# Reshaping a minibinder against a BLUF domain protein

The surface this binder covers is a largely hydrophobic patch between a helix and an exposed strand edge, flanked by a second helix. It belongs to a BLUF domain-containing protein from Comamonas odontotermitis.

Target sequence: MLPPLHCLLYTSQIAPDLDIHQVGQIVKQARELNAIQGITGMLVFDGERFAQYVEGPAEAISPLATKLAVDARHRHFNPLLKQQLAGERRFASWAMGYSDSDMDALDIEALSSMESGRALEYFCTATTAIDSL

Starting binder, 87 residues: MKKKLSEKEKQIIEWLLSVIDEMEKDFDDESKESVKKFKETLLKEFEKGVKAFRLDQKEEGDKVLIRVVIIDENGEIKAYEVVATKV

Predicted structure:
């Protein structure tokens, strides 16, 4: 049996003083580290809030959750789920996306108040339009 | 076809372009010219209307494939790619 994978789902709000150039640097650094650590998933931005699902080795996922909790680049870090992944990875790579509300967009505010199992199912269903591309 | 970007649309395209700008810092000069044209194409698509997008990249050796998939306001799917070489 292969070493078990873990996953993390969270929401957060963009820091009010974060400028656009900082976002680019944040995403580039995350992509590079995720590729090295075997982390796949999707980060979605709606103009105000982030929602992210990531999956990978426990050794990568556990420290990431701790780092995100204290990251000043966002506020109101809200971990919704952190657990062992029951099956295969849901994502082939780590990607960035946007989806507006008229395209079955992810409602990040609603997601942030959901129970863990429902939250994961909702995130995966809501991101199907942008992931299947 | 939209004639003018809303403030939200401007923010989202700026977000997408800032990510590509950071990636291209690692690229050779020839690749930066290709990426410039790629960014111009994406901006024109946003001026027509974009309801969703996905940005992904794949690296093999010194090559980087950047792929942006767009769903436009009419629901049509368009994919744009550029291949770049890292220095």
């Amino acid at each position: 049996m292969l070493p078990p994978l873990h996953c993390l789902l969270y929401t957060s709000q963009i820091a009010p003083d974060l400028d656009i150039h900082q976002v680019g640097q944040i995403v580039k650094q995350a992509r590079e580290l995720n590729a090295i650590q075997g982390i796949t998933g999707m980060l979605v931005f709606d103009g105000e809030r982030f929602a992210q699902y990531v999956e990978g080795p426990a050794e990568a996922i556990s420290p990431l959750a701790t780092k995100l909790a204290v990251d000043a680049r966002h506020r109101h870090f809200n971990p919704l789920l952190k657990q062992q992944l029951a099956g295969e990875r849901r994502f082939a790579s780590w990607a960035m996306g946007y989806s507006d509300s008229d395209m079955d967009a992810l409602d990040i505010e609603a997601l942030s108040s959901m129970e863990s199992g429902r939250a994961l199912e909702y995130f995966c269903t809501a991101t199907t339009a942008i992931d299947s591309l | 076809m939209k004639k003018k970007l809303s403030e939200k649309e401007k923010q989202i395209i700026e977000w997408l372009l800032s990510v590509i700008d950071e990636m291209e810092k690692d690229f050779d000069d020839e690749s930066k010219e290709s990426v410039k044209k790629f960014k111009e194409t994406l901006l024109k698509e946003f001026e027509k209307g974009v309801k969703a997008f996905r940005l992904d990249q794949k690296e093999e050796g010194d090559k980087v494939l950047i792929r942006v998939v767009i769903i436009d306001e009419n629901g049509e799917i368009k994919a744009y790619e550029v291949v770049a070489t890292k220095v």

The binder lays its first helix against target I20, V23, V27 and F45, and pairs its first strand with the target backbone at M96, Y98 and D100. Nobody has measured binding here: every structure and outcome is a computed prediction. Each mutant is made from the incumbent, the best design so far, and all mutation positions refer to the binder.

## F to H at position 53, L to I at position 55

Would this mutant, altered twice in the first strand, bind better or worse than the incumbent?

Result: Worse, by prediction. Both positions keep their backbone hydrogen bonds, and I55 still touches target M96. But H53 meets only target Y98, where F53 also reached M96. The polar ring or the differently branched I55 may fit less well; we cannot separate them.

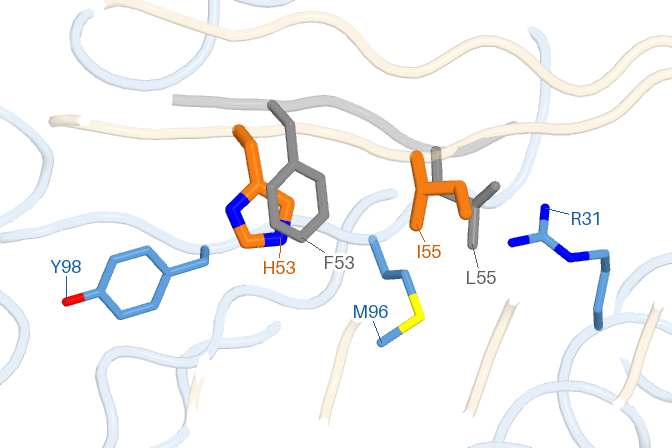
F to H at position 53 and L to I at position 55 beside target R31, M96 and Y98, with old side chains gray, new ones orange and target residues blue. Only one of the repeated predictions is pictured each time, with dashes for its possible hydrogen bonds; the discussion ignores those that don't recur across predictions.

## W to F at position 15, I to K at position 71

Do these mutations, in the first helix and second strand, affect binding?

Result: They don't appear to, in the model. F15 gives up target I20 but adds V27 and F50 to its hydrophobic neighbors. K71 loses the contact isoleucine made with target L133. A gain may be cancelling a loss, or neither may matter. The incumbent stays.

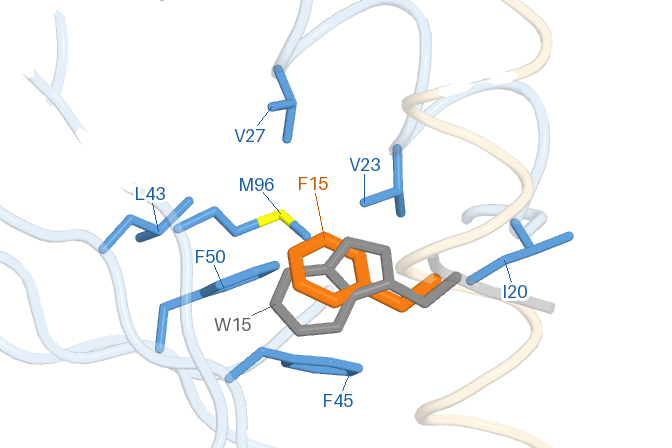
W to F at position 15, among target I20, V23, V27, F45, F50 and M96.

## K to Y at position 8, V to T at position 50

Does this mutant, changed in the first helix and a loop, bind more tightly than the incumbent?

Result: No; predicted binding is weaker. K8 lay against target Y98, whereas Y8 hydrogen-bonds to the backbone of target D46 and G47. Position 50 only grazes the target either way. Perhaps the new bonds do not repay the lost packing.

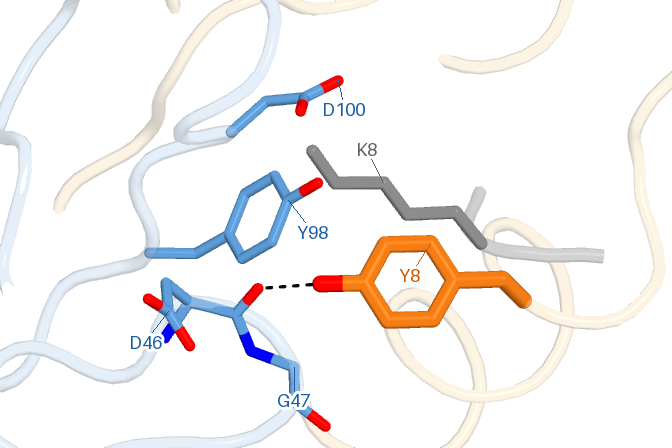
K to Y at position 8, near target D46, G47, Y98 and D100.

## W to Y at position 15, V to Q at position 19

Does this pair of helix mutations improve binding?

Result: No, the model predicts a regression. Y15 keeps tryptophan's neighbors and hydrogen-bonds to the backbone of target G97. Q19 keeps valine's contacts, adds target G24 and bonds to R31. Why might extra bonds fail to help? Polar groups must shed water to enter a hydrophobic patch, and that may cost more than it returns.

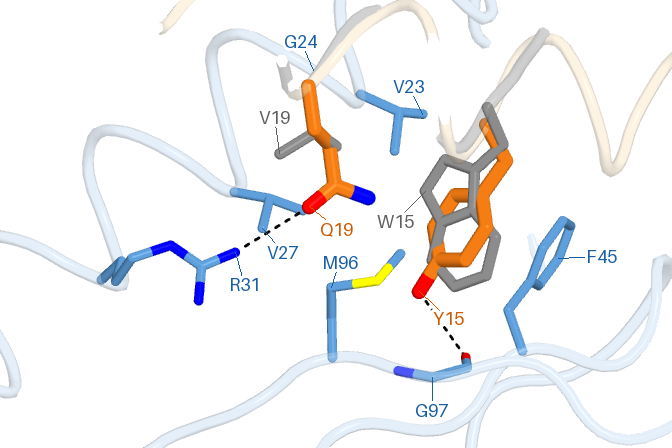
W to Y at position 15 and V to Q at position 19, with target V27, R31, F45, M96 and G97.

## A to F at position 52

Would this first-strand mutant bind better or worse than the incumbent?

Result: Better, the model says. Alanine hardly reaches the target, while F52 settles against target M42, S99, T127 and I130. The ring probably fills vacant space between the target's sheet and flanking helix. As the only mutation, it earns the credit, and this mutant becomes the incumbent.

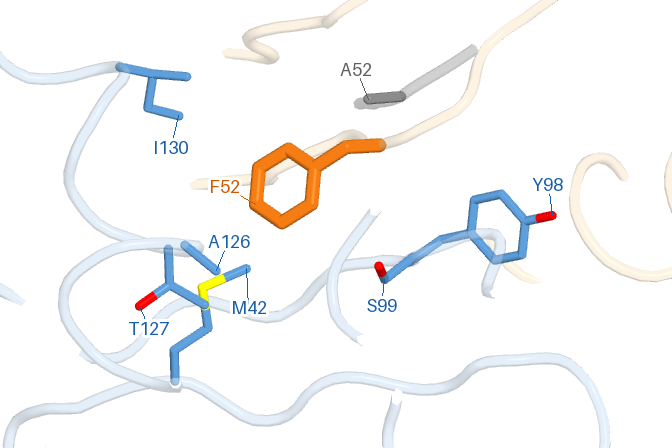
A to F at position 52, beside target M42, S99, T127 and I130.

## R to P at position 54, E to D at position 73

Do these strand and loop mutations affect binding?

Result: They seem to: predicted binding weakens greatly. R54 lay against target M42, A95 and I130, bonded to the T127 backbone and formed a salt bridge with D131; E73 touched target M103. The mutant cannot be placed reliably, so we have no new contacts to read. Proline, which distorts strands, is the likelier suspect.

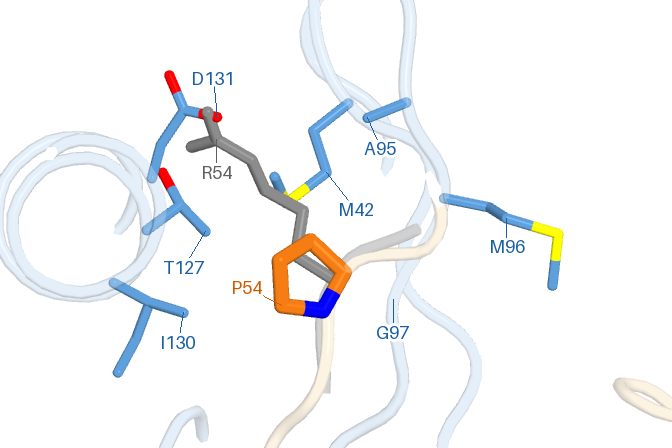
R to P at position 54, with target M42, A95, T127, I130 and D131.

## R to H at position 54, V to F at position 69

Does this mutant, altered in two strands, bind more tightly than the incumbent?

Result: No; it is predicted to bind far more weakly. H54 keeps target M42 and I130 but loses A95, the T127 bond and the D131 salt bridge. F69 adds target L133 to valine's contact with I130. Two rigid rings beside I130 may crowd it, though either mutation could be responsible.

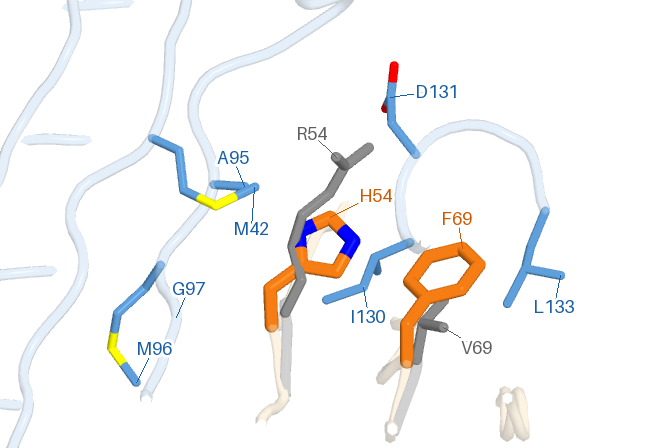
R to H at position 54 and V to F at position 69, near target M42, I130, D131 and L133.

## L to F at position 55

Does a ring at this strand position improve binding?

Result: No, a computed regression. Like leucine, F55 lies against target M96 and bonds to its backbone. The contacts do not explain the loss; the ring may simply be too bulky.

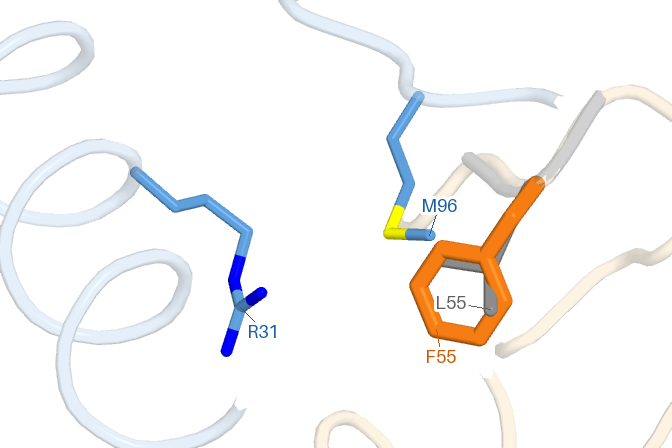
L to F at position 55, beside target R31 and M96.

## I to L at position 12

Would this helix mutant bind better or worse than the incumbent?

Result: Worse, according to the prediction. Both isomers touch target F45 and Y98, so the contacts offer no reason. Isoleucine's shape may fit better between those rings.

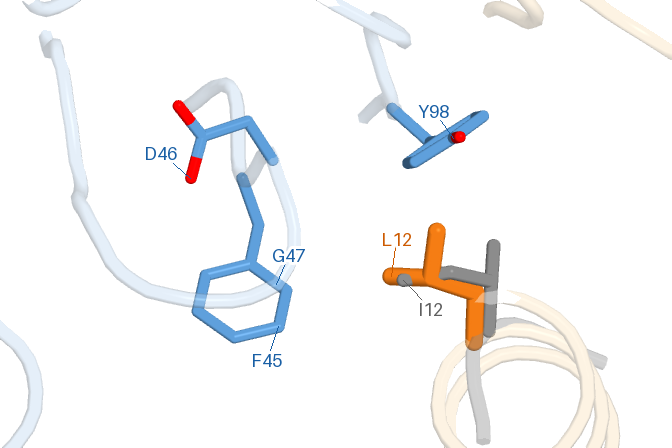
I to L at position 12, with target F45 and Y98.

## I to Y at position 12, W to Y at position 15

Do two tyrosines in the helix affect binding?

Result: They seem to: modelled binding weakens. Y12 keeps target Y98 but loses F45. Y15 retains most of tryptophan's packing and again bonds to the target G97 backbone. Both mutants carrying Y15 fare worse, which hints that its hydroxyl is unwelcome, though neither isolates it.

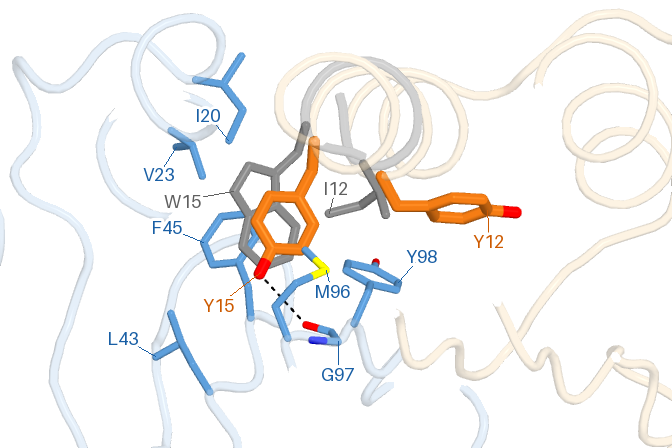
I to Y at position 12 and W to Y at position 15, among target I20, F45, M96, G97 and Y98.

## F to L at position 53, R to Q at position 67

Does this mutant, changed in two strands, bind more tightly than the incumbent?

Result: Yes, it is predicted to. L53 gives up target G97 but keeps its packing and backbone bond with Y98. Position 67 has no lasting target contact before or after. Binder V19 now reaches target M96 and binder F46 reaches Y98, so a smaller hydrophobic residue may let its neighbors settle. Both mutations enter the incumbent, with credit unassigned.

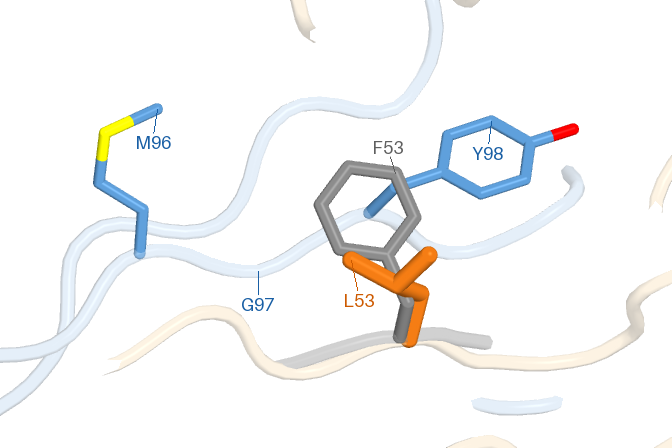
F to L at position 53, beside target M96, G97 and Y98.

## W to F at position 15, R to Q at position 54

Does this helix and strand pair improve binding?

Result: Yes, a predicted improvement. F15 lets go of target G97, keeps I20, V23, F45 and M96, and adds V27, F50 and Y98. Q54 loses the salt bridge to target D131 yet preserves arginine's packing on M42, A95 and I130. The smaller ring may seat more deeply, but F15 was earlier part of a neutral pair, so its share is uncertain. Both are carried forward.

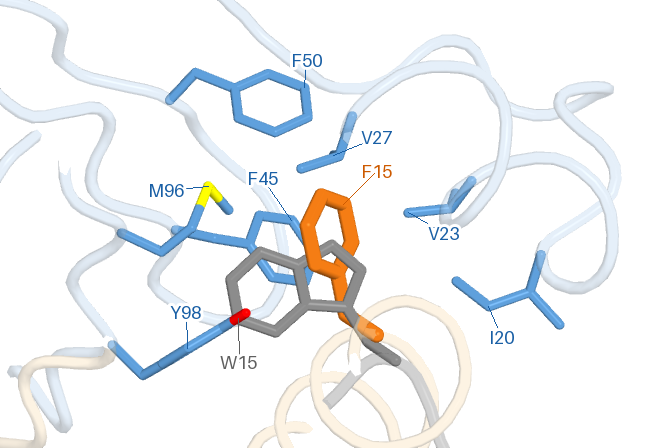
W to F at position 15, surrounded by target I20, V23, V27, F45, F50, M96 and Y98.

## F to W at position 15, M to F at position 23

Would this mutant, with two larger helix residues, bind better or worse than the incumbent?

Result: Worse, in the model. W15 loses target V27, F50 and Y98. F23 rests against target K28 and R31, where methionine only brushed R31. This fits a pocket that prefers phenylalanine at 15, although F23 could also be the cause.

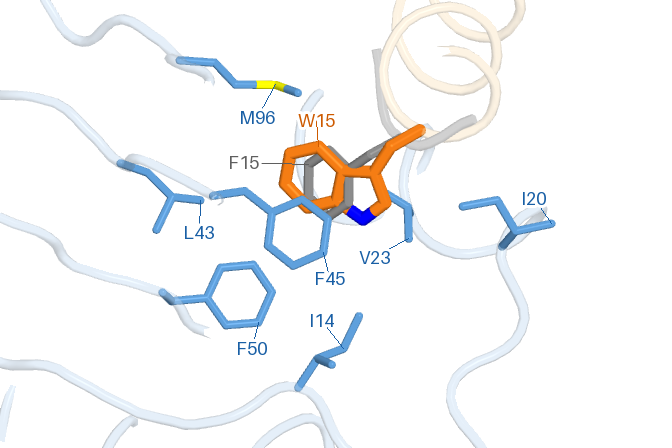
F to W at position 15, among target I20, V23, F45, F50 and M96.

## L to Y at position 55, Q to K at position 57

Do these first-strand mutations affect binding?

Result: They seem to: predicted binding weakens sharply. Y55 keeps leucine's contacts with target M96. K57 still touches target R31 but loses glutamine's hydrogen bond to it, and sets one positive charge beside another. Repulsion may compound the cost of another ring at 55.

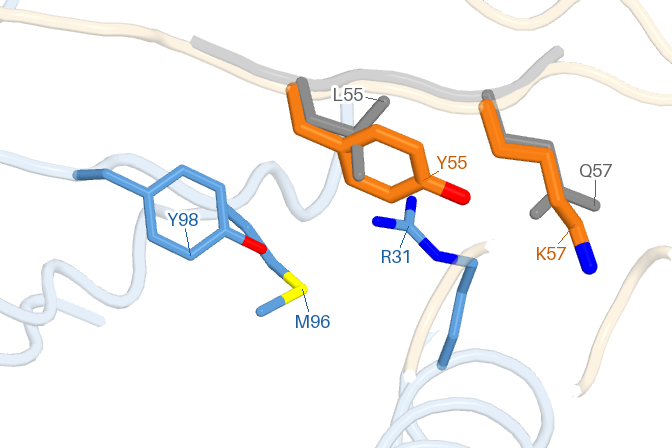
L to Y at position 55 and Q to K at position 57, near target R31, M96 and Y98.

## D to Q at position 26

Does this helix mutant bind more tightly than the incumbent?

Result: No, predicted binding is essentially unchanged. The salt bridge to target K28 disappears, and Q26 finds no regular partner. That ion pair probably contributes little, as is common near water. The incumbent keeps D26.

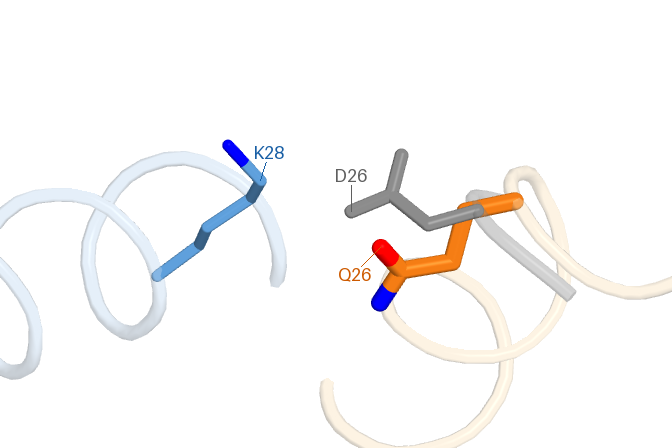
D to Q at position 26, beside target K28.

## L to Q at position 55, E to K at position 73

Does this strand and loop pair improve binding?

Result: Yes, a computed improvement. Q55 keeps the backbone bond to target M96 and trades leucine's packing there for a hydrogen bond to R31. Position 73 only skims target M103 either way. A slim polar side chain plausibly suits the arginine, though the new charge at 73 may contribute. Both mutations are kept.

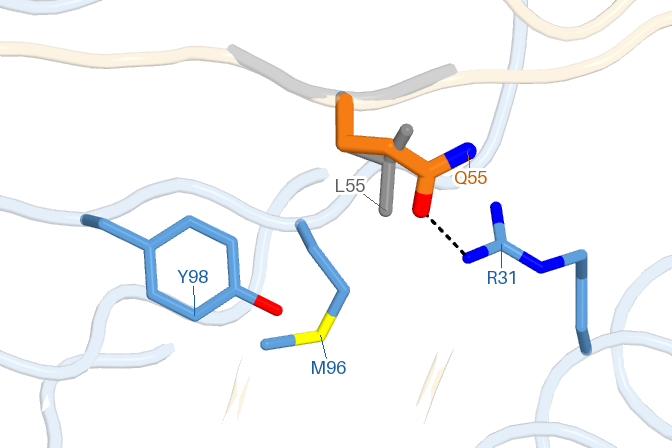
L to Q at position 55, with target R31, M96 and Y98.

## The final design

This mutant is the overall best, predicted with a confident interface to bind far better than the start. It carries F15, F52, L53, Q54, Q55, Q67 and K73.

Final binder: MKKKLSEKEKQIIEFLLSVIDEMEKDFDDESKESVKKFKETLLKEFEKGVKFLQQDQKEEGDKVLIQVVIIDKNGEIKAYEVVATKV

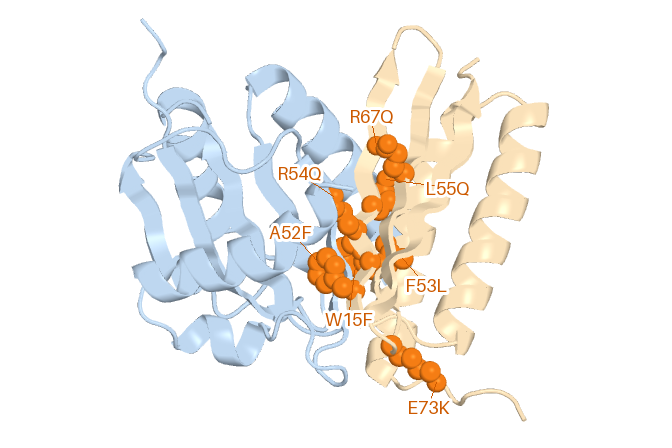
The final complex, with the target pale blue, the binder pale orange and side chains that differ from the start as orange spheres.

## What does this target want?

The predictions favor a binder strand whose positions 51, 53 and 55 pair with the backbone of target D100, Y98 and M96. On it, they favor phenylalanine at 52, reaching target M42 and I130, the clearest gain from one mutation. On the helix, they favor isoleucine at 12 against target Y98 and, less certainly, phenylalanine at 15 among V23, V27, F45, F50 and M96.

On evidence from paired mutations, they also favor leucine at 53, a flexible side chain such as glutamine at 54, and glutamines at 55 and 57 to hydrogen-bond with target R31. The salt bridges to target K28 and D131 appear dispensable.

The predictions argue against leucine at 12 and rings at 55. More tentatively, they disfavor polar groups at 15 and 19, proline or histidine at 54, and a positive charge at 57 beside target R31.